Client: My target is a protein containing a DUF302 domain, and I have a 92-residue minibinder as a starting design.

Target: MYLIMPTISAADYSSAETVAKNMLLDPANNLGIQSADVSISTKQVTFNCITHLSVHETGAPLAEFGAFLSGALGTYISIIKAVPEVGDLLIVMKNSDGPTTSTMICPKAWVTGLDLTNENAVNELMLKVFQTMKNA

Starting binder: QKDESILAVRLPYYGGPLDVEIDYDEFVENFEDDDEDAEEILEELAKEEVEELKENGEIDDEDEEEVEEQLYELFYALLQIYYFFTGGKSLQ

What is the site like?

Consultant: It combines the target's helical residues L62, F65, L127 and F130, a strand segment from M93 to N95, and loop residues including L53, P61, M133 and N135. The binder meets it mainly through helix 3. All structures and binding effects here are computed, not measured.

Client: Call the best design so far the template. My first variant changes the binder's Y to L at position 13, E to M at 73, Y to K at 76 and Q to N at 80. Is binding increased, decreased or unchanged?

Consultant: Increased, by prediction, so this becomes the template. Like the glutamine, N80 hydrogen-bonds through its backbone to the target's N135, but its shorter amide bonds to the backbone of M133 in place of a second bond to N135. M73 keeps the contact with Q131, while L13 and K76 make no lasting contact. The backbone bond to M133 may help, though no mutation is isolated.

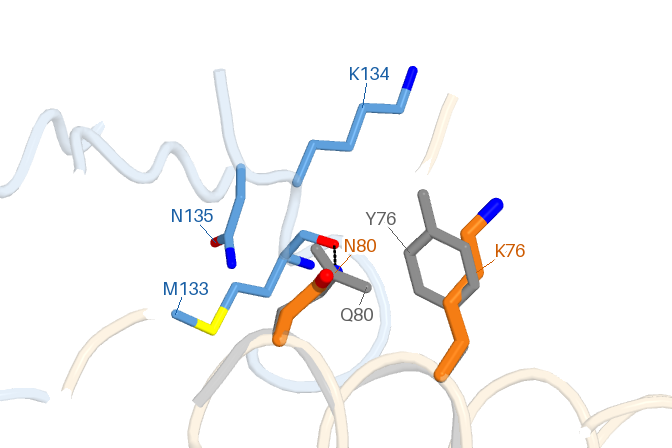
Q to N at 80 and Y to K at 76 beside the target's M133, K134 and N135, with old side chains gray, new ones orange and target residues blue. Dashes in these pictures mark polar contacts in a single prediction; a bond that most other predictions lack is treated as absent in the text.

Client: Would you label N to W at position 80 with F to K at 85 a gain, a loss or neutral?

Consultant: A large predicted loss, with no reliable bound arrangement. Tryptophan lacks the amide that bonds to the target's M133, and lysine puts a charge where F85 lies against nonpolar L53 and P61. Either could be responsible.

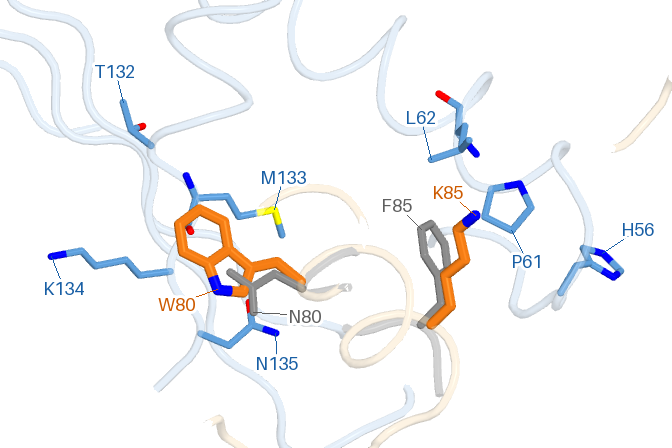
N to W at 80 and F to K at 85, laid onto the template's pose, near the target's P61, M133 and N135.

Client: If Y to I at position 24 and A to L at 77 were the only differences from the template, would binding stay the same?

Consultant: No, it is predicted to fall sharply, and the complex cannot be placed with confidence. Y24, on helix 1, normally touches the target's T58 and L62, while A77 sits against F130. Isoleucine may lose that reach, or leucine may crowd F130.

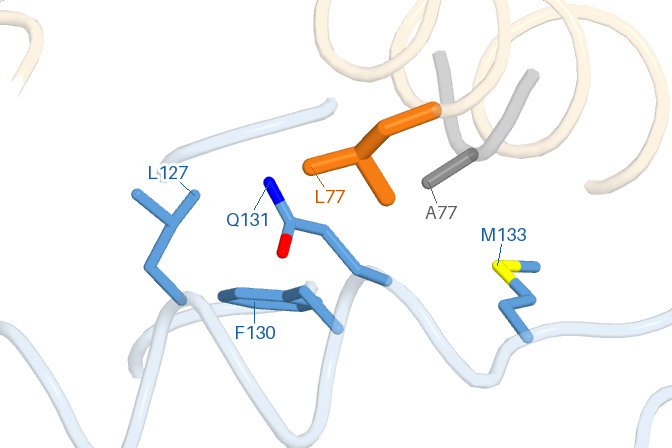
A to L at 77 near the target's L127, F130 and Q131.

Client: Does N to F at position 80 with F to N at 84 leave binding unchanged?

Consultant: No, predicted binding goes far down, leaving no dependable pose. The swap removes both the amide at the target's M133 and the ring lying across M93, K94, N95, T100 and S102. Each position plausibly needs the chemistry it gives away.

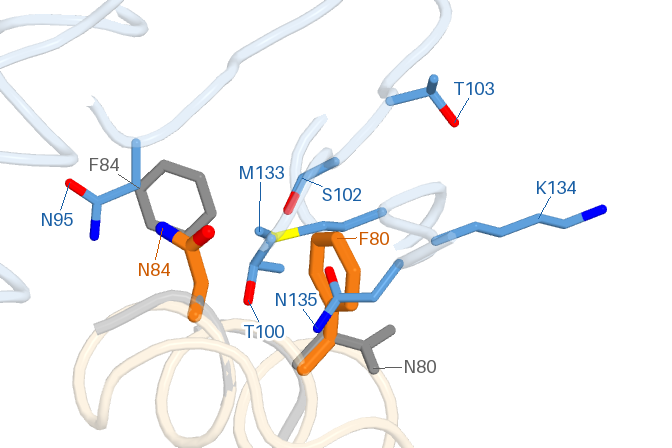
N to F at 80 and F to N at 84, laid onto the template's pose, near the target's N95, T100 and M133.

Client: Is P to V at position 12 with L to H at 78 expected to enhance or reduce affinity?

Consultant: Expected to reduce it greatly, and no clear docking emerges. In the template, P12 meets the target's E124 and L78 meets F130. Losing proline's rigidity could matter, as could putting a polar ring against F130.

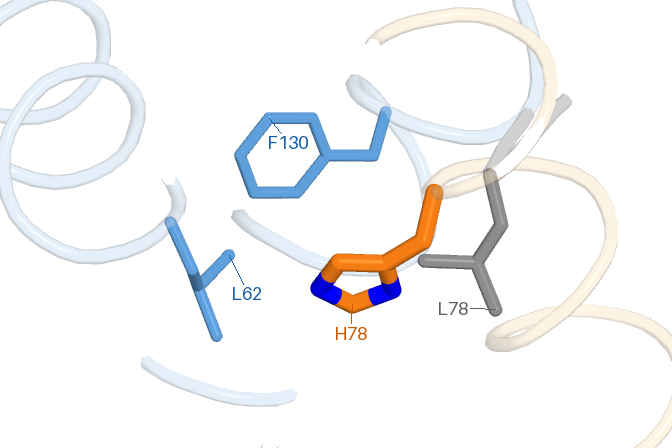
L to H at 78 beside the target's L62 and F130.

Client: How do you classify L to N at position 78 alone?

Consultant: Predicted binding is decreased. N78 still touches the target's F130 and even adds L62, so lost contact is not the explanation. More likely, an amide pays a price for leaving water to sit among hydrophobic side chains.

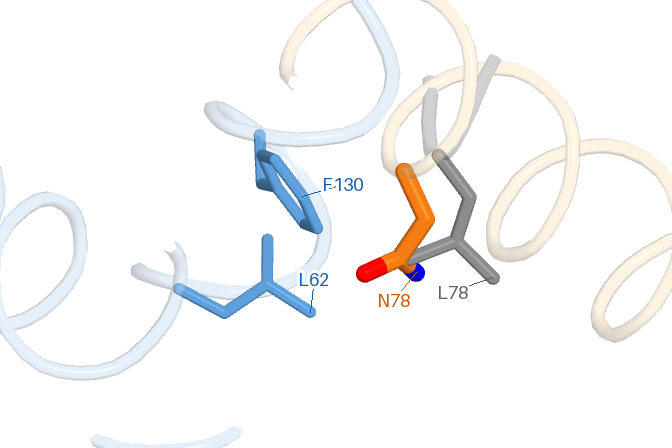
L to N at 78 beside the target's L62 and F130.

Client: Take L to M at position 11, L to G at 74, A to K at 77 and N to R at 80. Gain, loss or neutral?

Consultant: A heavy predicted loss, without a trustworthy pose. L11 only grazes the target's L127, but L74 and A77 both cover F130. Glycine strips away packing and tends to loosen helices, lysine brings charge to that ring, and arginine replaces the amide at M133. The blame cannot be divided.

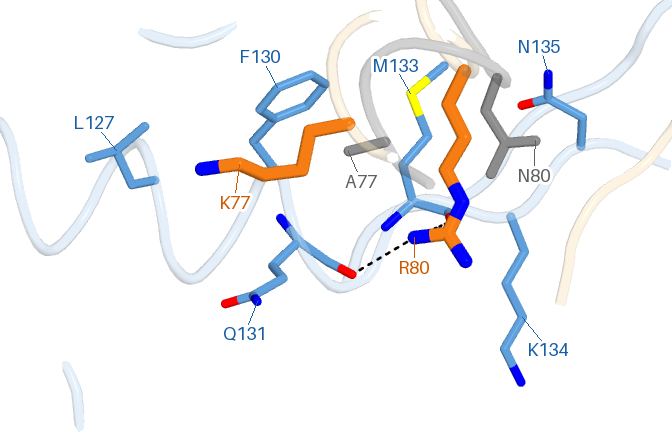
A to K at 77 and N to R at 80 near the target's F130, M133 and N135.

Client: With L to R at position 11, L to I at 74, N to P at 80 and S to N at 90, would binding stay the same?

Consultant: No, it drops steeply in the prediction, and the binding mode is unresolved. Proline is a natural suspect, since it disrupts helices and cannot replace N80's side-chain hydrogen bond. However, the other mutations alter residues near the target's L127, F130 and N135.

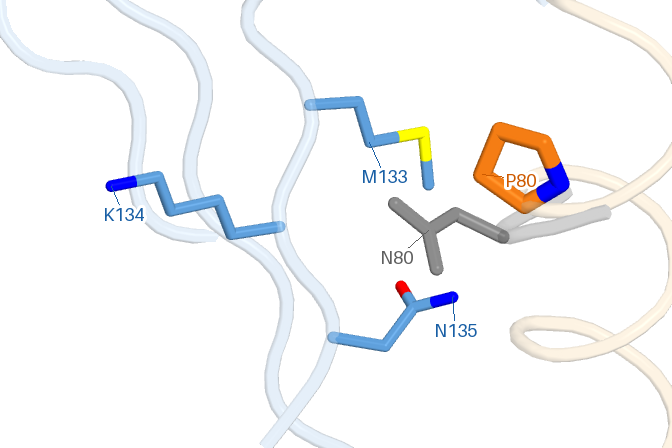
N to P at 80 beside the target's M133, K134 and N135.

Client: Does N to E at position 56 with I to F at 81 leave binding unchanged?

Consultant: No, predicted binding goes up, and both mutations enter the template. F81 keeps isoleucine's contacts with the target's L62, F65 and F130, and trades M133 for P61. Elsewhere, the backbone of the binder's Y83 gains a hydrogen bond to T100. Position 56 stays off the interface, so the ring's fit in this hydrophobic patch is the likelier, though unproven, cause.

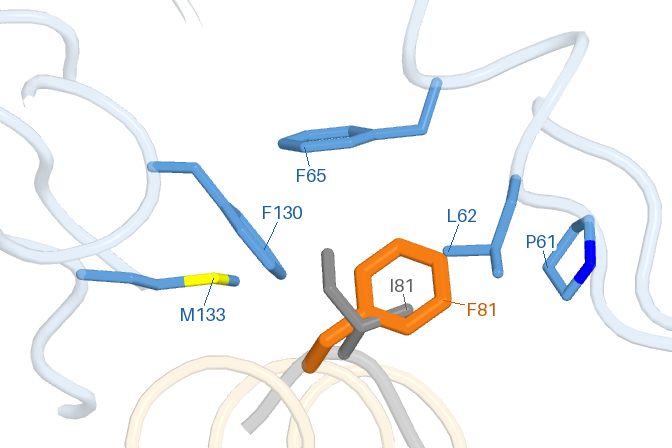
I to F at 81 among the target's P61, L62, F65, F130 and M133.

Client: Should A to L at position 77 with F to W at 84 enhance or reduce affinity?

Consultant: It is expected to reduce it severely, with no convincing complex. Both side chains grow, one against the target's F130 and the other against M93 to N95. Leucine at 77 has now appeared twice in variants that fare badly, which suggests crowding there.

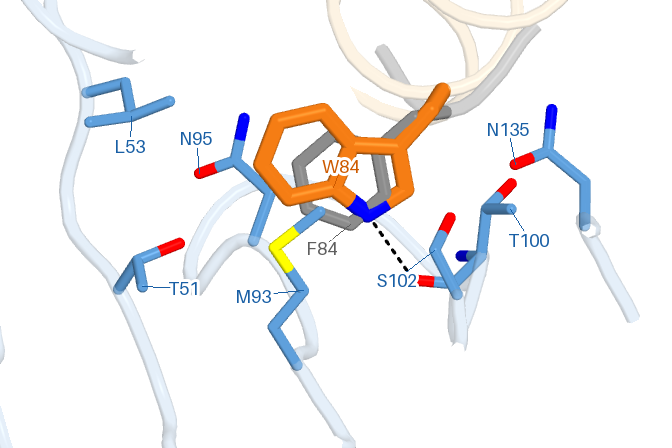
F to W at 84 near the target's L53, M93, N95 and T100.

Client: And how do you classify F to W at position 84 alone?

Consultant: Predicted binding is increased, giving a new template. Tryptophan keeps phenylalanine's contacts and extends to the target's T51, L53 and T101. It also hydrogen-bonds to the backbones of M93 and T100, and through its own backbone to N95. A broader ring with an NH donor seems to suit this partly polar pocket. That points to leucine at 77 as the previous variant's problem.

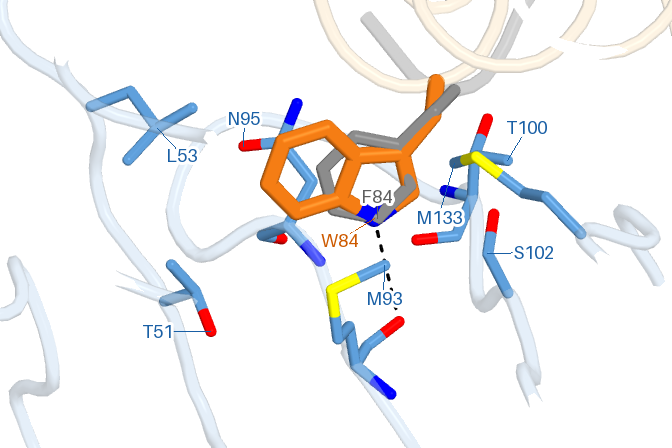
F to W at 84 among the target's T51, L53, M93, N95 and T100.

Client: Is Q to N at position 92 a gain, a loss or neutral?

Consultant: Neutral in the prediction, so the template keeps glutamine. The binder's last residue only brushes the target's N135, and asparagine brushes K134 as well. Such glancing contacts probably contribute little.

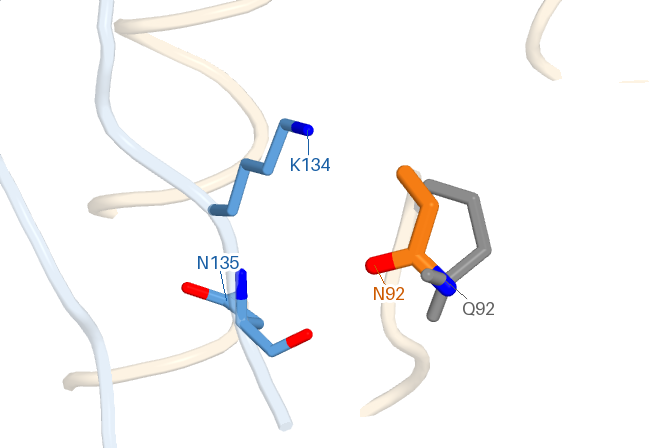
Q to N at 92 near the target's K134 and N135.

Client: With F to L at position 81 and G to K at 88, would binding stay the same?

Consultant: No, it is predicted to rise greatly, and both are carried forward. L81 retains the target's P61, F65, F130 and M133 but gives up L53 and L62. K88 has no persistent contact, whereas glycine skims T100. The contacts do not explain so large a gain. Leucine may fit more comfortably near W84, or lysine may change the binder's loop.

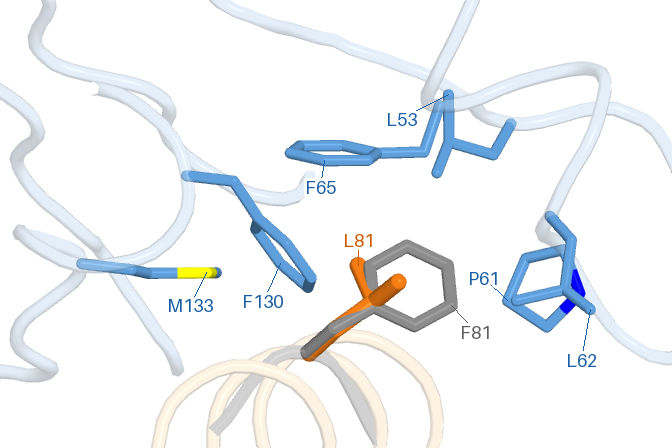
F to L at 81 among the target's P61, F65, F130 and M133.

Client: Does I to L at position 6 with L to S at 78 leave binding unchanged?

Consultant: No, modelled binding goes down a long way. Position 6 loses only a faint contact with the target's L62, but serine hardly reaches F130, which L78 covers. Together with the asparagine result, this suggests that 78 needs a hydrophobic side chain.

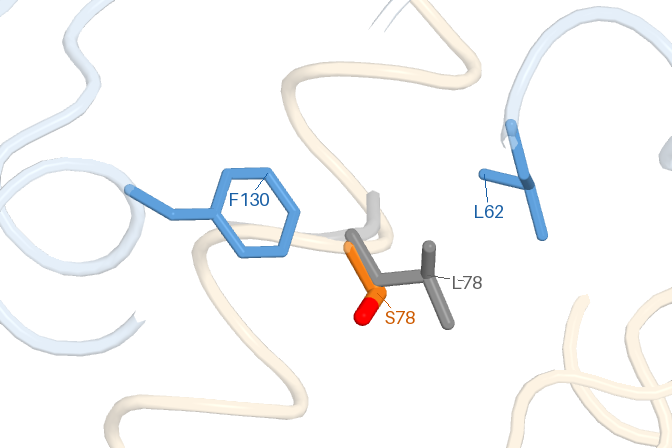
L to S at 78 beside the target's L62 and F130.

Client: What about I to Y at position 6, Q to W at 70, A to T at 77 and L to M at 81: enhancing or reducing?

Consultant: Expected to be strongly reducing. Y6 is off the target, and W70 rests on L127 and Q131 but loses a backbone hydrogen bond to Q131. T77 adds contact with Q131, M81 exchanges P61 for L62, and the binder's L74 comes away from F130. Added bulk may shift helix 3, but no single cause is established.

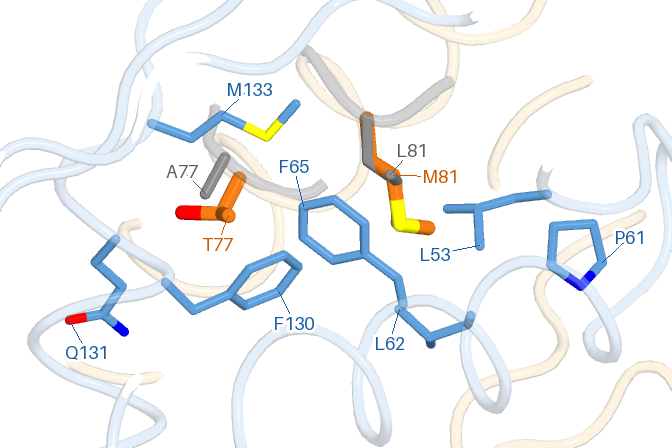
A to T at 77 and L to M at 81 near the target's L62, F65, F130 and Q131.

Client: How do you classify L to T at position 74 with W to Q at 84?

Consultant: Predicted binding is greatly decreased, so the template stands. T74 hydrogen-bonds to the target's Q131 instead of covering F130. Q84 bonds to N95, T100 and S102 but loses most of tryptophan's packing. Hydrogen bonds apparently cannot replace that buried surface.

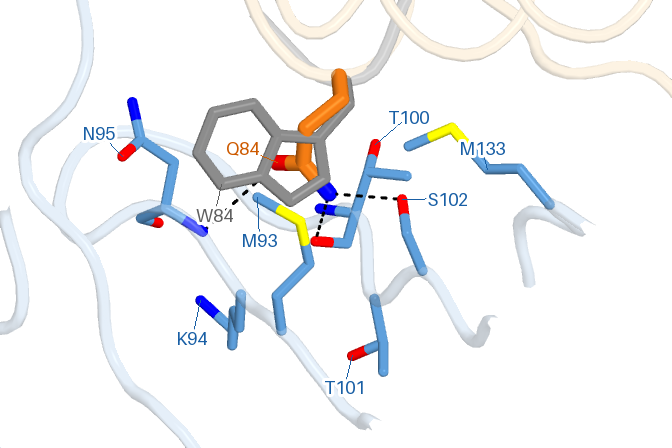
W to Q at 84 near the target's M93, N95, T100 and S102.

Client: Which design is best overall?

Consultant: The template that takes in L81 and K88. It also carries L13, E56, M73, K76, N80 and W84. Its modelled interface is confident, and it is predicted to bind far better than the start.

Final binder: QKDESILAVRLPLYGGPLDVEIDYDEFVENFEDDDEDAEEILEELAKEEVEELKEEGEIDDEDEEEVEEQLYMLFKALLNLYYWFTGKKSLQ

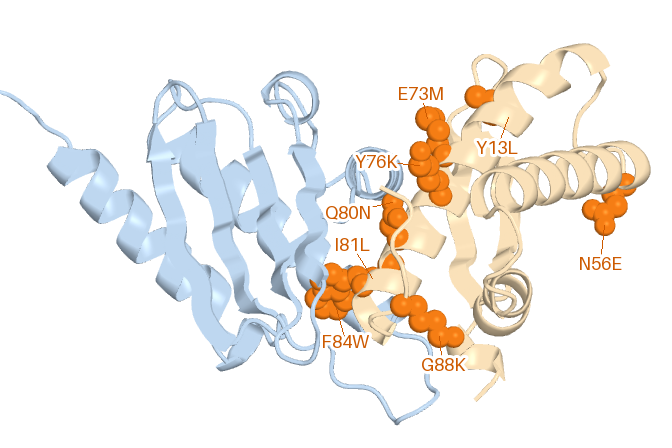
The final complex, with the target pale blue, the binder pale orange and side chains that differ from the start as orange spheres.

Client: So what does this target want from a binder?

Consultant: The predictions favor a helix with a closely fitted hydrophobic face. Around the target's F130, they favor leucines at binder positions 74 and 78, a small alanine at 77, and leucine at 81, which also reaches P61, F65 and M133. Position 84 does best with tryptophan, combining broad packing with hydrogen bonds around M93 and T100. Asparagine at 80 suits the backbone of M133, and F85 covers L53, V55 and P61, with support from Y24 on helix 1.

The best-supported things to avoid are polar residues at 78 and extra bulk at 77. The predictions also disfavor shrinking 74, losing the ring at 84, removing the amide at 80 and putting a charge at 85, although those warnings rest on combined mutations.